Mutating a nanobody against a RelE/ParE family toxin

The site on this type II toxin-antitoxin RelE/ParE family toxin, from a Planctomycetota bacterium, poses a problem of mixed chemistry. Its strands, helices and loops set valine, leucine and phenylalanine among lysine, arginine and glutamate, so a binder must cover nonpolar surface while accommodating the charges beside it. Every structure and binding outcome described here comes from computational prediction, not measurement.

Toxin sequence: MYKVGVAQQAEKFIRKQDKRVQRQIINKIRGLSENPRPQVCKKLQGYKELYRIPSGNYRIVYTIAEKKLLVFVVRTAHRKDIYKRLDR

Starting nanobody: QVQLVETGGGLVQAGGSLRLSCVASGGTGSIIDTGWFRQAPGKERDFVAGITSFLGDTYYQDSVKGRFTISRDNAKNTVYLQMNSLKPEDTAVYYCKAEVFDLGRRPRVYDVWGRGTLVTVSS

Backbone model:
Amino acid sequence: MYKVGVAQQAEKFIRKQDKRVQRQIINKIRGLSENPRPQVCKKLQGYKELYRIPSGNYRIVYTIAEKKLLVFVVRTAHRKDIYKRLDR
Amino acid sequence: QVQLVETGGGLVQAGGSLRLSCVASGGTGSIIDTGWFRQAPGKERDFVAGITSFLGDTYYQDSVKGRFTISRDNAKNTVYLQMNSLKPEDTAVYYCKAEVFDLGRRPRVYDVWGRGTLVTVSS
Repeated sequence: MYKVGVAQQAEKFIRKQDKRVQRQIINKIRGLSENPRPQVCKKLQGYKELYRIPSGNYRIVYTIAEKKLLVFVVRTAHRKDIYKRLDR
Repeated sequence: QVQLVETGGGLVQAGGSLRLSCVASGGTGSIIDTGWFRQAPGKERDFVAGITSFLGDTYYQDSVKGRFTISRDNAKNTVYLQMNSLKPEDTAVYYCKAEVFDLGRRPRVYDVWGRGTLVTVSS
């Protein structure tokens, strides 16, 4: 199983959502510990090892540190906002 | 680089309590886990307690279960170790350790240690 970490900004975003959305997103993130590359994931092109999974109208962007068995969620946002500043 | 500073150590009589604080600051990385370790004179550094950043799962060395409690305040970037029912064998320098993730061209994970805070438990 993979350890899961979540960036503070992503965690803060999740806490702002209503409880149903919070549970939905948290359950998706938990699932990454058992399978860091679910069938619905997409690898984001670029100079970073980033993946994305959906959670309703939200998106969860994460990376995988394979040698450390770590999944790290770098961003959670509404699908319209998810790509802001990812290239930095 | 992320920096850690421990506070709260001191001298206390057996049966007493202390609360240690580990404040994280600086750097571009994100903390994944934070833990407390301790080193008694002439001994190796031993794990005491840890807490994950996401769900706040906690884990403890058997010798401190029920006496010590690790907790976290994300708003203050601080992890606490509440130490109750202290025994002379708890005497040690207590160190905070964080496992830190830094996103770059490739993901990188590294450890950072605080300077330590001395806890002395007199009989």

Numbering runs sequentially along each chain, not by an antibody scheme. All mutations are in the nanobody, and each mutant is made from and compared with the incumbent, the best design so far.

1. Phenylalanine 54 to leucine in CDR2 is paired with arginine 105 to proline in CDR3. Phe54 rests against toxin Val4, Val6, Ile26 and Ile29, and Arg105 against toxin Tyr47. Predicted binding is reduced. The mutant has no reliable placement on the toxin. Leucine may underfill the nonpolar patch, or proline may distort CDR3, but the effects cannot be separated.

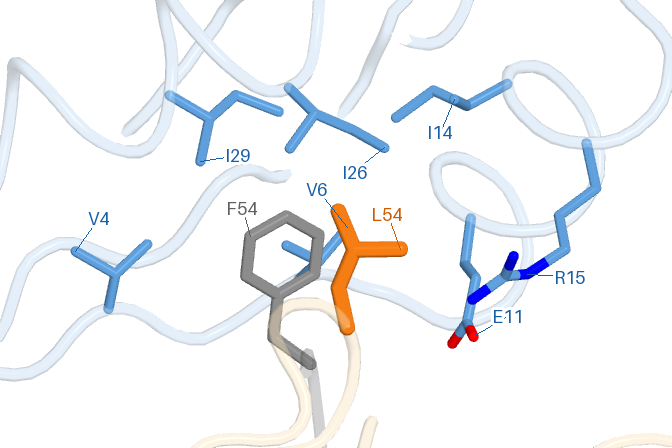
Phenylalanine 54 to leucine, with the old side chain gray, the new one orange and toxin residues, including Val4, Val6 and Ile26, blue. Throughout, dashed lines are the polar contacts of just the one model drawn; the discussion ignores those that don't recur across predictions.

2. Serine 30 to leucine enlarges a CDR1 residue that touches toxin Phe72. The mutant is a poorer predicted binder. Its bound position is uncertain, so contacts offer no explanation, though there may be too little room for leucine.

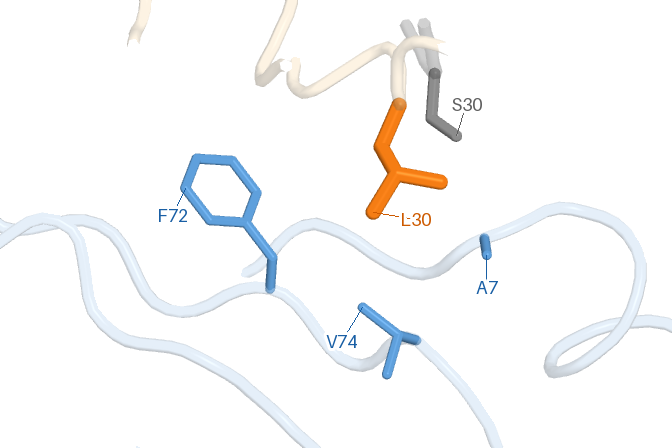
Serine 30 to leucine, with toxin Ala7, Phe72 and Val74.

3. Leucine 103 to proline alters a CDR3 residue lying against toxin Lys48, Leu50 and Thr63. Predicted binding is reduced, and no dependable pose emerges. Proline has less nonpolar reach and restricts the backbone, and either could be responsible.

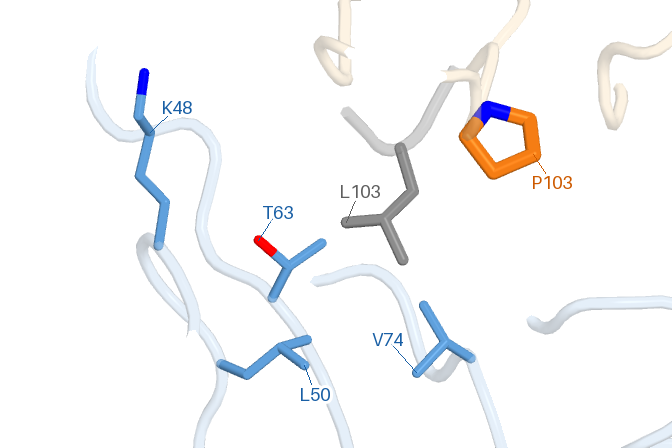
Leucine 103 to proline, with toxin Lys48, Leu50 and Thr63.

4. Arginine 105 to lysine exchanges one positive side chain for another beside toxin Tyr47. Predicted binding is essentially unchanged, and the incumbent stays. The new contacts are uncertain, but arginine's guanidinium group seems to offer no special advantage.

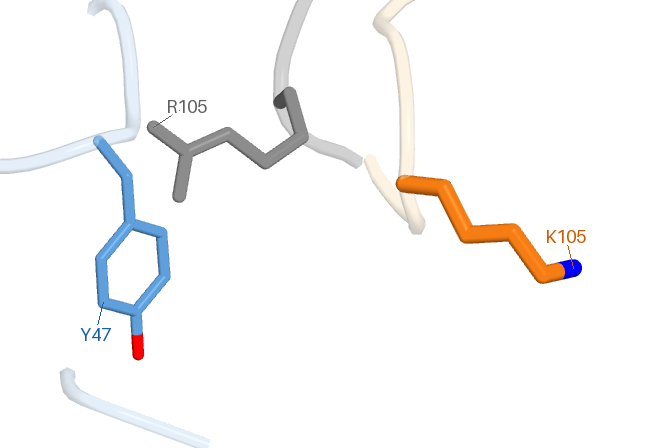
Arginine 105 to lysine, laid onto the incumbent's pose beside toxin Tyr47.

5. Phenylalanine 54 to histidine comes with leucine 103 to arginine. Phe54 covers the patch around toxin Val6 and Ile26, while Leu103 meets toxin Lys48, Leu50 and Thr63. The result is a poorer predicted binder, with no trustworthy pose. Both mutations make a nonpolar contact more polar, a plausible cost that cannot be assigned to either alone.

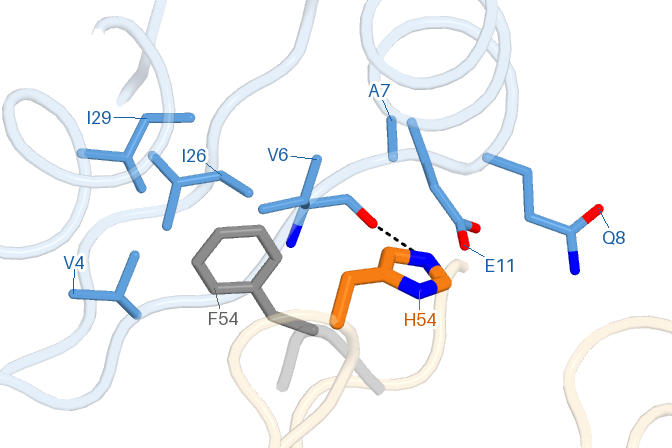
Phenylalanine 54 to histidine, with toxin Val4, Val6, Ile26 and Ile29.

6. Arginine 108 to tyrosine and valine 109 to glutamate change neighbors in CDR3. Arg108 has no consistent partner, and Val109 touches toxin Lys68. Predicted binding is improved, and both mutations enter the incumbent. Glu109 lies against toxin Ala65 and Lys68, while Tyr108 makes no lasting contact. The nanobody shifts: its Ile32 reaches toxin Gly5, its Leu55 reaches toxin Val4, and its Phe54 trades toxin Val4 for Glu11. A less positive loop may suit the nearby toxin lysine, but neither mutation can be credited separately.

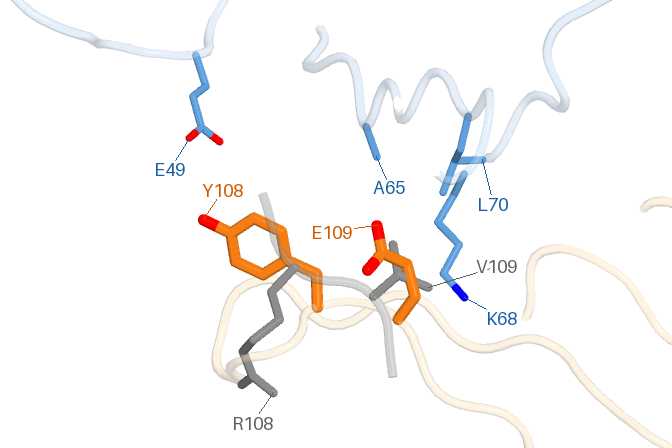
Arginine 108 to tyrosine and valine 109 to glutamate, with toxin Glu49, Ala65 and Lys68.

7. Aspartate 33 to valine replaces a CDR1 residue that contacts toxin Lys3 and forms a salt bridge with it. This mutant is a better predicted binder and becomes the incumbent. Val33 only grazes toxin Leu70, but the pose moves again. In CDR2, Thr52 meets toxin Val4, Ser53 hydrogen-bonds to the backbone of toxin Val6, and Phe54 gains toxin Arg15 while leaving Ile29. Nanobody Ile32 leaves toxin Gly5, and nanobody Glu99 loses its own salt bridge to toxin Lys3. Releasing that lysine probably lets CDR2 settle against the toxin strand, which may be worth more than the ion pairs.

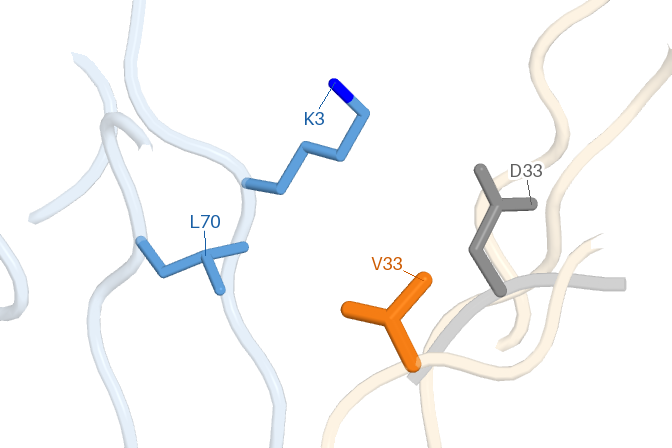
Aspartate 33 to valine, with toxin Lys3 and Leu70.

8. Glutamate 109 to valine returns the starting residue to a position where glutamate now only brushes toxin Ala65 and Lys68. Predicted binding is improved, and the reversion is carried forward. Val109 sits against both residues, while nanobody Val33 gains toxin Lys3 and nanobody Tyr108 gains toxin Glu49. A compact nonpolar group seems to fit alanine and the hydrocarbon stem of lysine better. Glutamate may thus have been a passenger in mutant 6, although the pose has changed since.

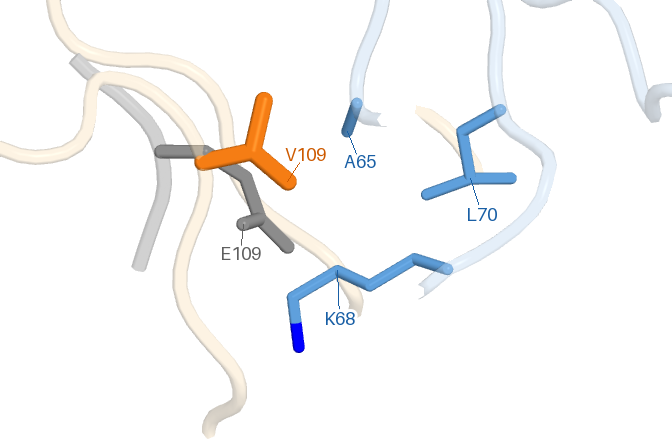
Glutamate 109 to valine, with toxin Ala65, Lys68 and Leu70.

9. Serine 53 to glycine changes the residue hydrogen-bonded to the backbone of toxin Val6. Predicted binding is sharply reduced. Gly53 keeps no stable contact, so the lost bond is the likely cause, perhaps compounded by a more flexible CDR2.

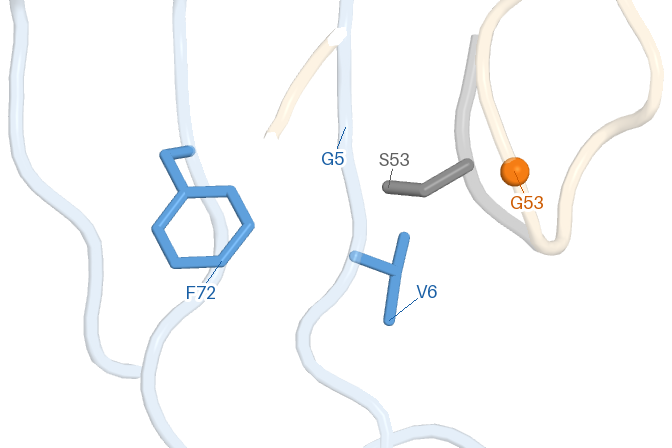
Serine 53 to glycine, with toxin Gly5, Val6 and Phe72.

10. Proline 107 to lysine alters a CDR3 residue with no regular toxin contact in the incumbent. Predicted binding stays about level, and proline is retained. Lysine finds no partner either, which probably explains the tolerance.

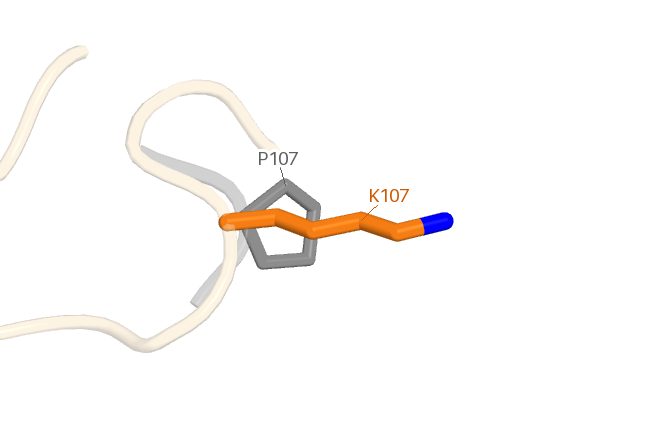
Proline 107 to lysine, with no toxin residue near enough to draw.

11. Phenylalanine 54 to leucine is combined with valine 109 to glutamate. Phe54 now lies among toxin Val6, Glu11, Ile14, Arg15 and Ile26, and Val109 against toxin Ala65 and Lys68. The mutant is a far poorer predicted binder and cannot be placed with confidence. Mutant 8 suggests that glutamate carries some of the cost. Leucine may add to it by covering less of the strand and helices than the ring does.

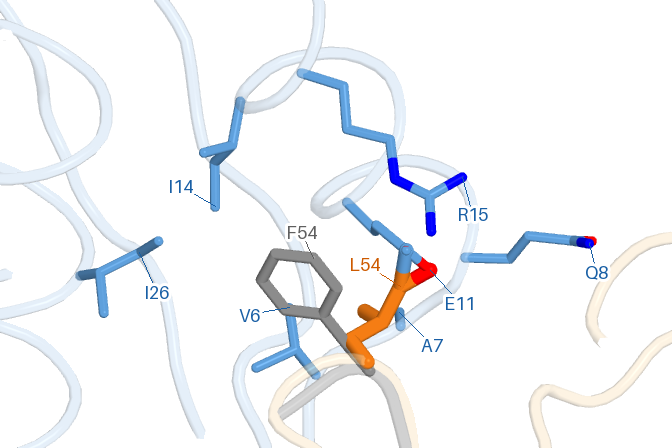
Phenylalanine 54 to leucine, with toxin Val6, Glu11, Ile14, Arg15 and Ile26.

12. Phenylalanine 101 to leucine accompanies tyrosine 110 to aspartate, both in CDR3. Phe101 covers toxin Thr63, Phe72 and Val74, whereas Tyr110 has no persistent contact. Predicted binding is greatly reduced. Leu101 keeps toxin Phe72 and Val74 but misses Thr63, and Asp110 is unengaged. Nanobody Ser30 leaves toxin Phe72, nanobody Leu103 leaves toxin Leu86, and nanobody Tyr108 loses its hydrogen bond to the backbone of toxin Lys48. New CDR1 contacts with toxin Gly5, Gln8 and Leu70 do not compensate. The ring at 101 may help seat CDR3, though Asp110 could also disturb the loop.

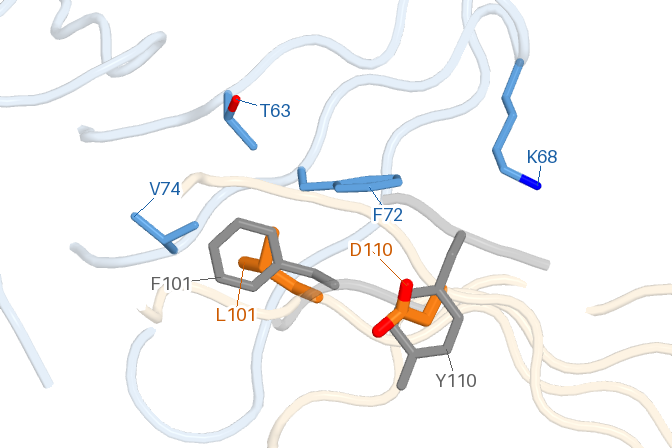
Phenylalanine 101 to leucine and tyrosine 110 to aspartate, with toxin Thr63, Lys68, Phe72 and Val74.

13. Valine 109 to tryptophan enlarges the side chain touching toxin Ala65 and Lys68. A much poorer predicted binder results. Trp109 spreads over toxin Thr63, Ile64, Ala65, Leu70 and Phe72, and nanobody Glu99 gains a salt bridge to toxin Lys68. However, nanobody Tyr108 loses both its packing and its hydrogen bond with toxin Lys48, and nanobody Leu103 leaves toxin Leu86. The bulky indole appears to win its contacts by displacing other parts of CDR3.

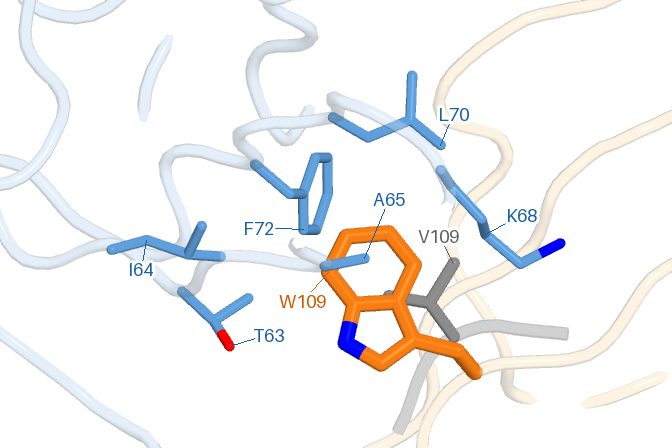
Valine 109 to tryptophan, with toxin Thr63, Ala65, Lys68, Leu70 and Phe72.

14. Leucine 103 to isoleucine moves the branch point of a side chain now resting on toxin Tyr47, Leu86 and Asp87. Predicted binding is practically unchanged, so leucine stays. Ile103 skims those residues along with toxin Leu50 and Arg88. These toxin loops seem to accept either aliphatic shape.

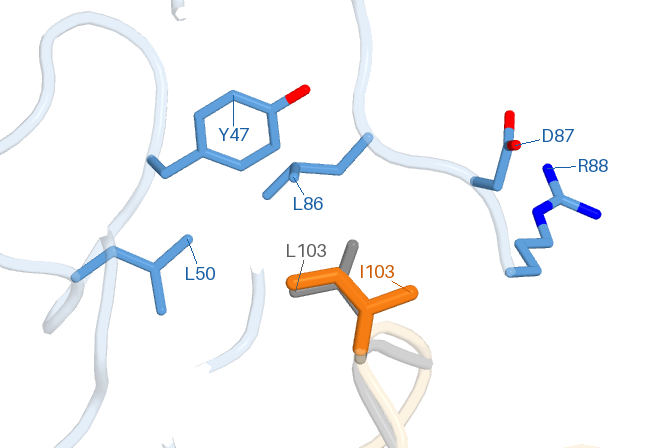
Leucine 103 to isoleucine, with toxin Tyr47, Leu50, Leu86 and Asp87.

15. Leucine 55 to isoleucine makes the same exchange in CDR2, where leucine leans on toxin Arg30. Here predicted binding is reduced. Ile55 keeps that contact and adds toxin Val6, so the contacts do not explain the result. Branching nearer the backbone might strain the loop.

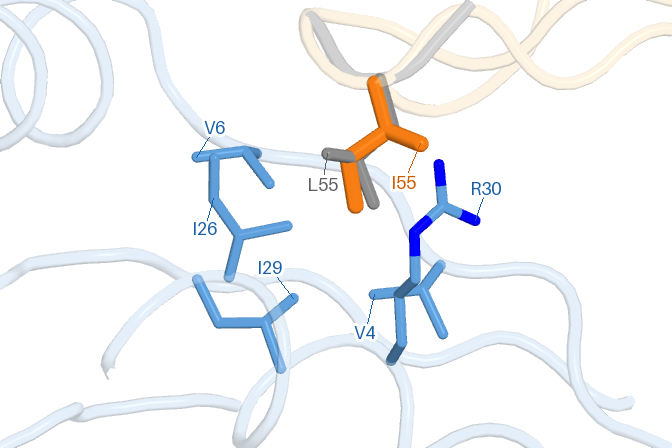
Leucine 55 to isoleucine, with toxin Val6, Ile26 and Arg30.

16. Isoleucine 32 to tyrosine changes a CDR1 residue seated on toxin Leu70 and Phe72. The mutant is a far poorer predicted binder. Tyr32 holds only toxin Leu70, and the nanobody moves. Its Thr52 leaves toxin Val4, its Ser53 loses the bond to toxin Val6, and its Tyr59 leaves toxin Lys3. Older contacts return, with nanobody Phe54 on toxin Ile29 and nanobody Glu99 bridging to toxin Lys3. The larger ring probably forces a partial reversal of the shift in mutant 7.

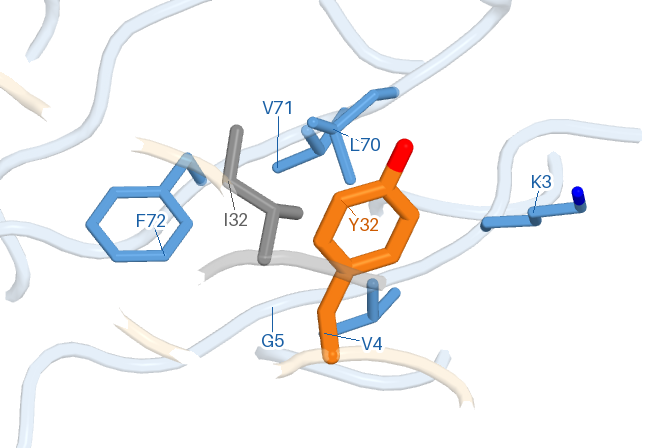
Isoleucine 32 to tyrosine, with toxin Lys3, Gly5, Leu70 and Phe72.

17. Serine 53 to asparagine puts an amide in place of the hydroxyl on the residue bonded to the backbone of toxin Val6. Predicted binding is strongly reduced. Asn53 still makes that hydrogen bond, and the only contact lost is between nanobody Tyr108 and toxin Lys48. This hardly accounts for so large a drop, but together with the glycine result it suggests that both hydrogen bonding and small size matter.

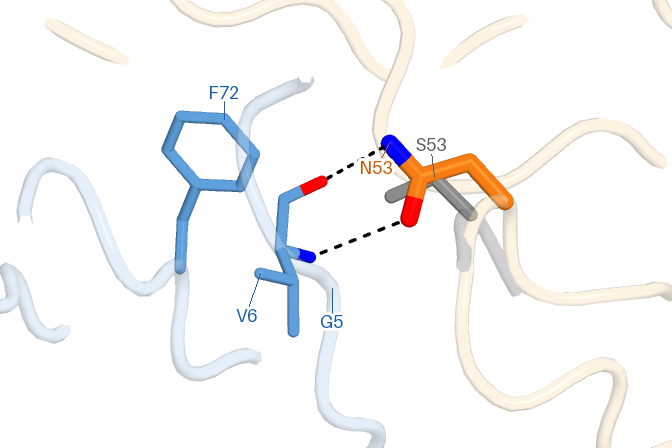
Serine 53 to asparagine, with toxin Gly5, Val6 and Phe72.

The best design is mutant 8, a far better predicted binder than the start, with a confidently modelled interface. Its net mutations are aspartate 33 to valine and arginine 108 to tyrosine.

Final nanobody: QVQLVETGGGLVQAGGSLRLSCVASGGTGSIIVTGWFRQAPGKERDFVAGITSFLGDTYYQDSVKGRFTISRDNAKNTVYLQMNSLKPEDTAVYYCKAEVFDLGRRPYVYDVWGRGTLVTVSS

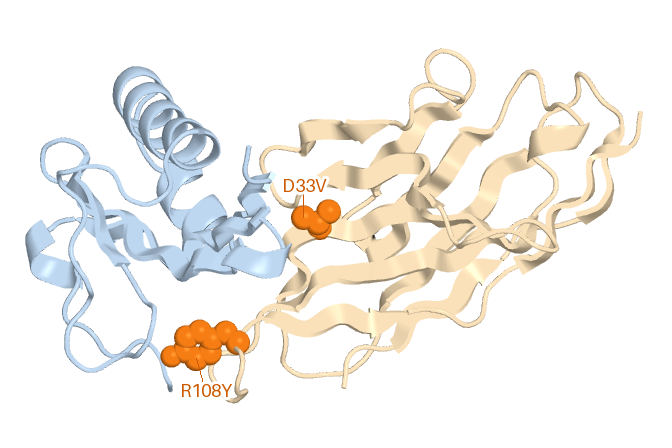
The final complex, with the toxin pale blue, the nanobody pale orange and the side chains that differ from the start as orange spheres.

The predictions favor a binder that fits closely against the toxin's strands with modestly sized side chains. In CDR1, this means serine over leucine at 30, isoleucine over tyrosine at 32 on toxin Leu70 and Phe72, and valine over a salt-bridging aspartate at 33. In CDR2, they favor a small hydrogen-bonding serine at 53, facing the backbone of toxin Val6, and leucine at 55. Nanobody Phe54 and Phe101 cover largely nonpolar patches and appear worth keeping, although neither is mutated alone.

In CDR3, the favored design has an aliphatic residue at 103, a compact valine at 109, and a tyrosine at 108 that lies along toxin Lys48, Glu49 and Leu50 and bonds to the backbone there. It also has untested salt bridges from nanobody Asp57 to toxin Arg30 and from nanobody Asp111 to toxin Lys68. Positions 105 and 107 tolerate lysine. The predictions disfavor added bulk at 30, 32, 53 and 109, glycine at 53, isoleucine at 55, proline at 103 and, in the final pose, glutamate at 109.